Q: What chemical problem does this site on Brevibacillus FliW, a flagellar assembly factor, pose?

A: It mixes aromatic rings and prolines with charged groups and exposed backbone, so an antibody must cover greasy patches while satisfying the polar atoms between them. The structures and binding effects here are computed, not measured, and may be mistaken.

Q: The target sequence is: MTEPVDRLKPLKVFFEEGLPGFHEYHFFQLQQPEPGSPYFVLTSLDNPSIELGAIDPFHFFPSYEFTLSEYDKDRMRIGEESSIIIVNIVTLHPDGLVTVNLKAPVVINLENRMAKQIILNEEKYPIRQPLFTVQSKVAQE

The starting antibody is: VH: QVQLVQSGAEMKKPGASVKVSCKASGYTSTNLVIHWVRQAPGQGLEWMGWINVNIGRTNYAQKFQDWVTMTRDTSINTAYMELRLRSDDTAVYYCARQEGDGGEIYIADWGQGTLVTVSS VL: DIQMTQSPSFLSASVGDRVTITCRASQGILTYLAWYQQKPGKAPKLLIYAADKLERGVPSRFGGSGSGTEFTLTISSLQPEDFATYYCQQHYLGTATFGPGTKVEIK

How are residues identified?

A: Numbering runs sequentially along each chain. Antibody residues carry VH or VL; all others belong to FliW. Each mutant is built on, and compared with, the best design so far, called the reference.

Q: The first mutant combines VH W50Q and G103F. VH Trp50 lies against His59 and Pro62, while VH Gly103 grazes Phe61, Leu102 and Gln129. What happens?

A: It ranks far worse, with no reliable placement on FliW. Losing the broad indole or crowding the glycine's space could each be responsible.

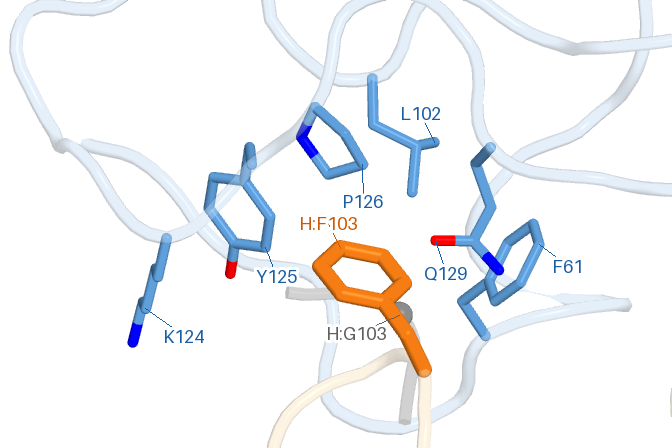
VH G103F near Phe61, Leu102 and Gln129, with the old side chain gray, the new one orange and target residues blue. These views use one predicted model apiece and draw its polar contacts as dashes; the text follows the consensus of the predictions, so the two can differ.

Q: What about VH I55R and I105Q, where the isoleucines touch Phe58 and Phe61, respectively?

A: This mutant ranks better and becomes the reference. Both contacts survive, and VH Gln105 adds a hydrogen bond to the Phe60 backbone. An amide may suit this partly polar spot, though the substitutions' effects cannot be separated.

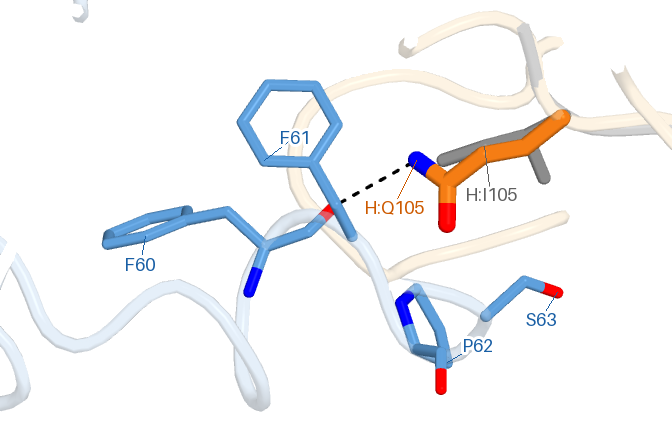
VH I105Q beside Phe60, Phe61 and Pro62.

Q: Next are VH S29H and Q98N. VH Ser29 has no lasting contact, and VH Gln98 hydrogen-bonds to Ser63.

A: By the model, binding is more likely, so both carry forward. VH His29 only brushes Glu65, but VH Asn98 engages Ser63 through both side chain and backbone. The shorter amide may let the loop sit closer.

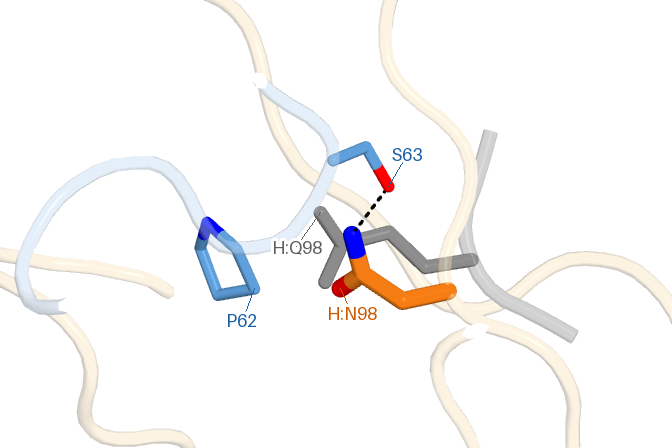
VH Q98N beside Pro62 and Ser63.

Q: Suppose VH N98Q reverses that substitution, alongside VL Y92N. VL Tyr92 rests on Leu131 and bonds to its backbone.

A: The mutant ranks worse. VH Gln98 keeps just one bond to Ser63, and VL Asn92 scarcely reaches Leu131. VH Gln105 also loses its hold on Pro62 and the Ser63 backbone, which it has in the reference. Either substitution could be costly.

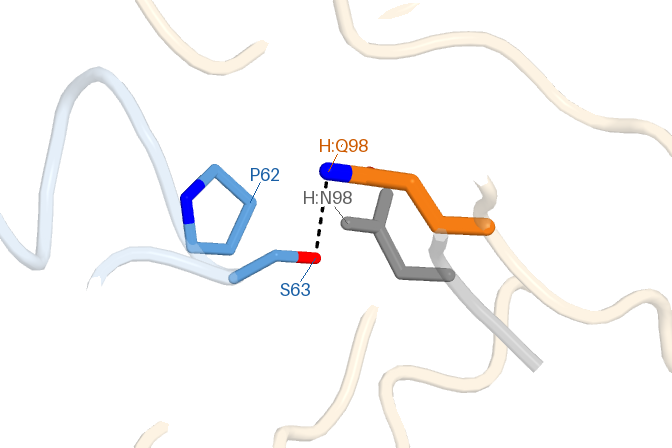
VH N98Q beside Pro62 and Ser63.

Q: How do VH R57Y and Q105I fare? VH Arg57 forms a salt bridge with Asp56, and VH Gln105 also touches Phe61.

A: Binding becomes less likely, by the model. VH Tyr57 hydrogen-bonds to Asp56 and covers Pro4, Phe58 and His59, while VH Ile105 retains only Pro62. Extra packing apparently cannot repay the lost charge pair and backbone bond.

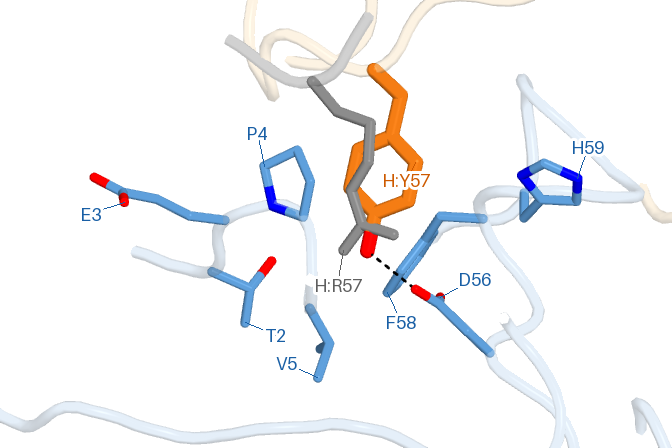
VH R57Y near Pro4, Asp56, Phe58 and His59.

Q: Consider VH G100F with VL G94N. VH Gly100 skims Ser63, and VL Gly94 bonds to Phe60, backbone to backbone.

A: The pair ranks worse. VH Phe100 reaches Phe61, Leu102, Tyr125 and Gln129, and VL Asn94 bonds to His59. However, the Phe60 backbone bond disappears, as do VH Gln105's contacts, suggesting that the added bulk displaces the loops.

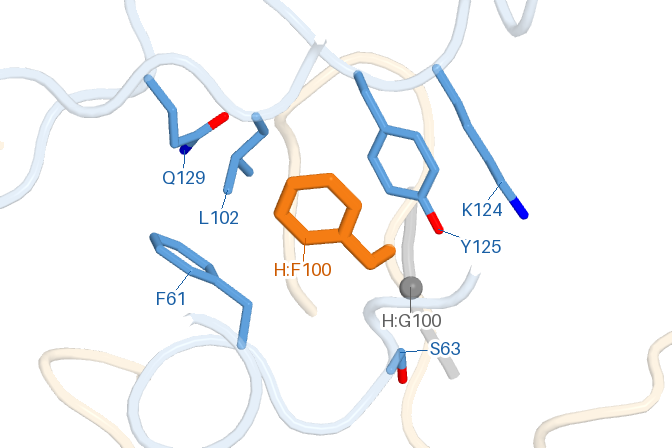
VH G100F near Phe61, Leu102, Tyr125 and Gln129.

Q: And VH G102K with VL G94L? VH Gly102 lightly touches Lys124 and Tyr125, while VL Gly94 holds Phe60.

A: The model finds this mutant far less likely to bind. VH Lys102 bonds to the Lys124 backbone but puts two positive side chains together. VL Leu94 touches His59 without the Phe60 bond, and the Asp56 salt bridge goes too. Repulsion and crowding are both plausible.

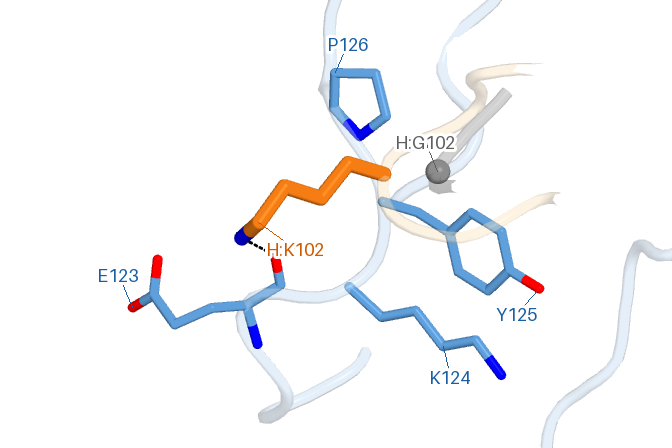
VH G102K near Lys124 and Tyr125.

Q: VH V33P replaces a valine resting on Pro62, and VL G94Y replaces that same glycine at Phe60. What follows?

A: A far worse ranking, and no dependable model of the complex. Proline removes a backbone NH and may distort its strand, while tyrosine may simply not fit.

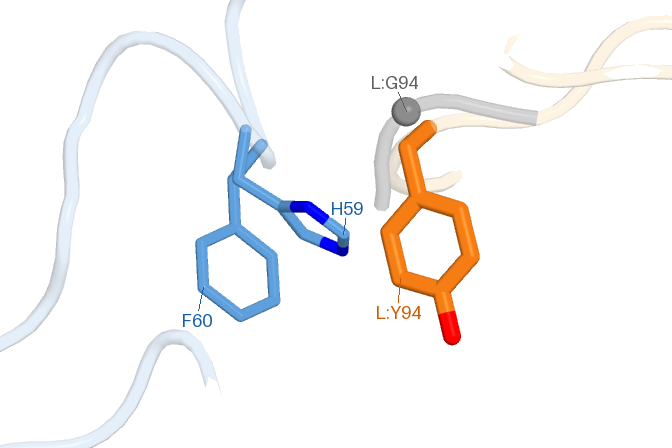
VL G94Y beside His59 and Phe60.

Q: Take VH G103R and VL L30Y. VH Gly103 sits lightly against Phe61, Leu102, Pro126 and Gln129; VL Leu30 covers Pro130 and Leu131.

A: This ranks far worse. VH Arg103 contacts only Pro126, and VL Tyr30 only Pro130. VH Gln105 and VL Tyr32 lose their bonds to FliW's backbone, so the larger side chains may push their neighbors away.

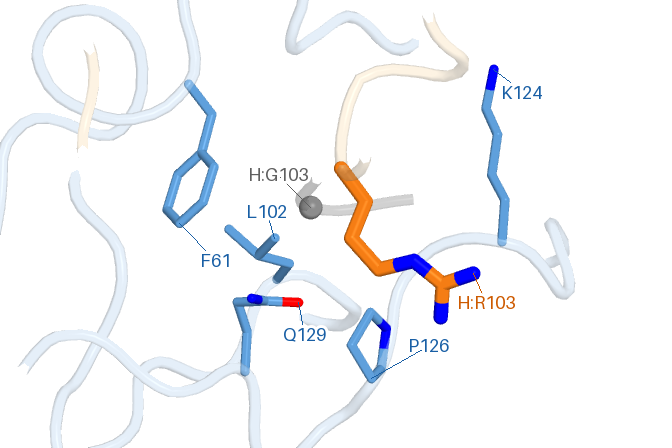
VH G103R near Pro126 and Gln129.

Q: What of VH N98Q with VL G94S, at the residues bonded to Ser63 and Phe60?

A: The predicted chance of binding falls. VH Gln98 again makes a single Ser63 bond. VL Ser94 bonds to the His59 backbone and merely leans on Phe60. Even a small side chain may disturb this backbone pairing, although VH Gln98 could explain the drop.

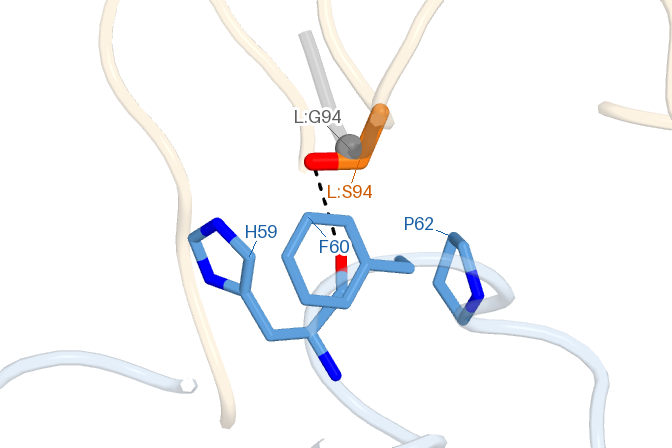
VL G94S beside His59 and Phe60.

Q: Now VH N98H, again at the Ser63 contact, comes with VL Y32V. VL Tyr32 bonds to Gln129 and the Pro130 backbone.

A: It ranks below the reference. VH His98 lies against Pro62 without bonding to Ser63, and VL Val32 loses steady contact. Every mutant replacing VH Asn98 also loosens VH Gln105, hinting that asparagine helps organize this loop.

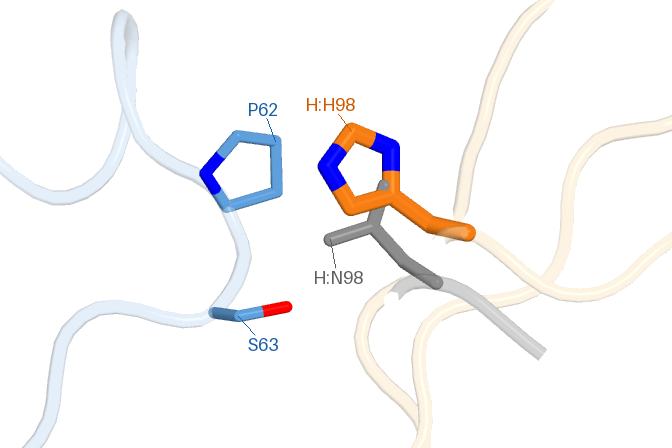
VH N98H beside Pro62 and Ser63.

Q: How about VH N31D and G103N? VH Asn31 contacts Glu65 and bonds to the Pro62 and Tyr64 backbone; VH Gly103 grazes the patch around Pro126.

A: By the model, binding is much less likely. VH Asn103 gains bonds to Lys124 and Gln129, but VH Asp31 cannot donate to backbone carbonyls as the amide does, and brings negative charge near Glu65. That mismatch probably hurts, though losing the glycine may too.

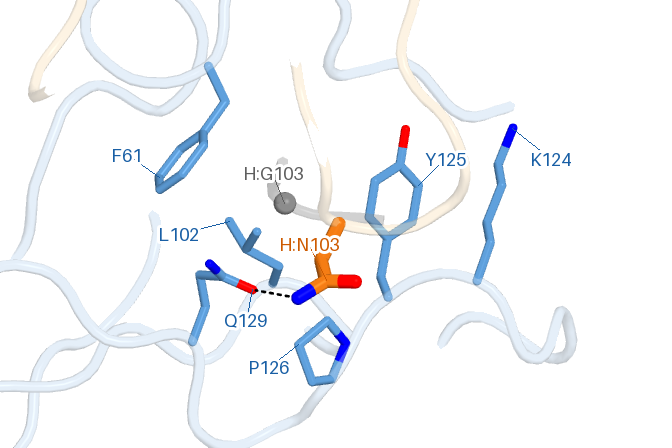
VH G103N near Lys124, Pro126 and Gln129.

Q: In VH G100D with E104I, the original residues only brush Ser63 and Gln129, respectively. The result?

A: The mutant ranks better and is the new reference. VH Asp100 nestles against Ser63 and Tyr125 and hydrogen-bonds to the latter, while VH Ile104 stays marginal. Unlike phenylalanine, the short acid seems to fit without dislodging VH Gln105, but either substitution may supply the gain.

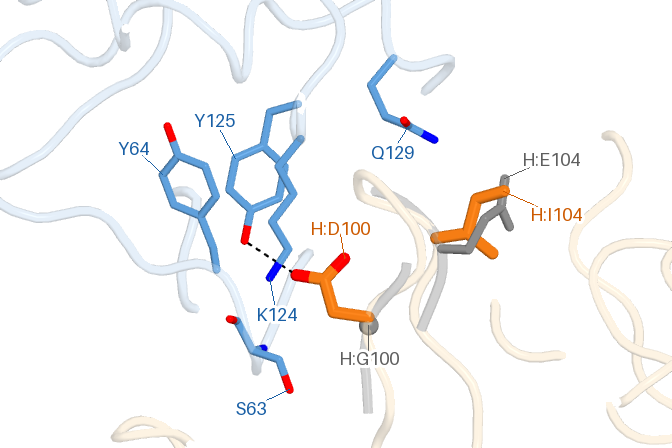
VH G100D and E104I near Ser63, Tyr125 and Gln129.

Q: What happens with VH R55A and VL Y32F? VH Arg55 lies on Phe58, and VL Tyr32 bonds to Gln129 and Pro130.

A: The ranking is about level, so the reference stands. VH Ala55 loses contact and VL Phe32 loses both hydrogen bonds. These interactions may contribute little, perhaps because water readily replaces them.

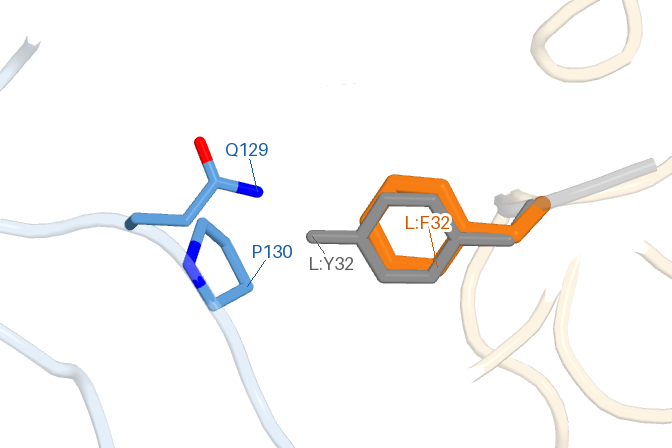
VL Y32F beside Gln129 and Pro130.

Q: Which design is best overall?

A: The one carrying VH S29H, I55R, Q98N, G100D, E104I and I105Q. It ranks far better than the start, with a confidently predicted interface: VH: QVQLVQSGAEMKKPGASVKVSCKASGYTHTNLVIHWVRQAPGQGLEWMGWINVNRGRTNYAQKFQDWVTMTRDTSINTAYMELRLRSDDTAVYYCARNEDDGGIQYIADWGQGTLVTVSS VL: DIQMTQSPSFLSASVGDRVTITCRASQGILTYLAWYQQKPGKAPKLLIYAADKLERGVPSRFGGSGSGTEFTLTISSLQPEDFATYYCQQHYLGTATFGPGTKVEIK

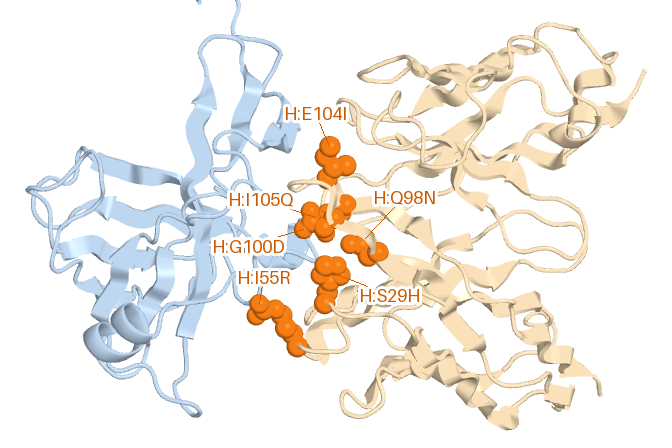
The final complex, with FliW pale blue, the antibody pale orange and side chains that differ from the start as orange spheres.

Q: So what does FliW want from a binder?

A: The predictions favor compact polar groups around Ser63: amides at VH 31, 98 and 105, with VH Asp100 reaching Tyr125. They favor keeping VH Trp50 and Val33 over Pro62, VH Arg57 paired with Asp56, and VL Leu30, Tyr92 and Leu93 around Leu131. VH Arg55 and the VL Tyr32 hydroxyl look dispensable.

They disfavor replacing VL Gly94 or VH Gly103, placing acid beside Glu65 or lysine beside Lys124, and trading backbone hydrogen bonds for bulk. Because substitutions come in pairs, each single-position preference remains an inference.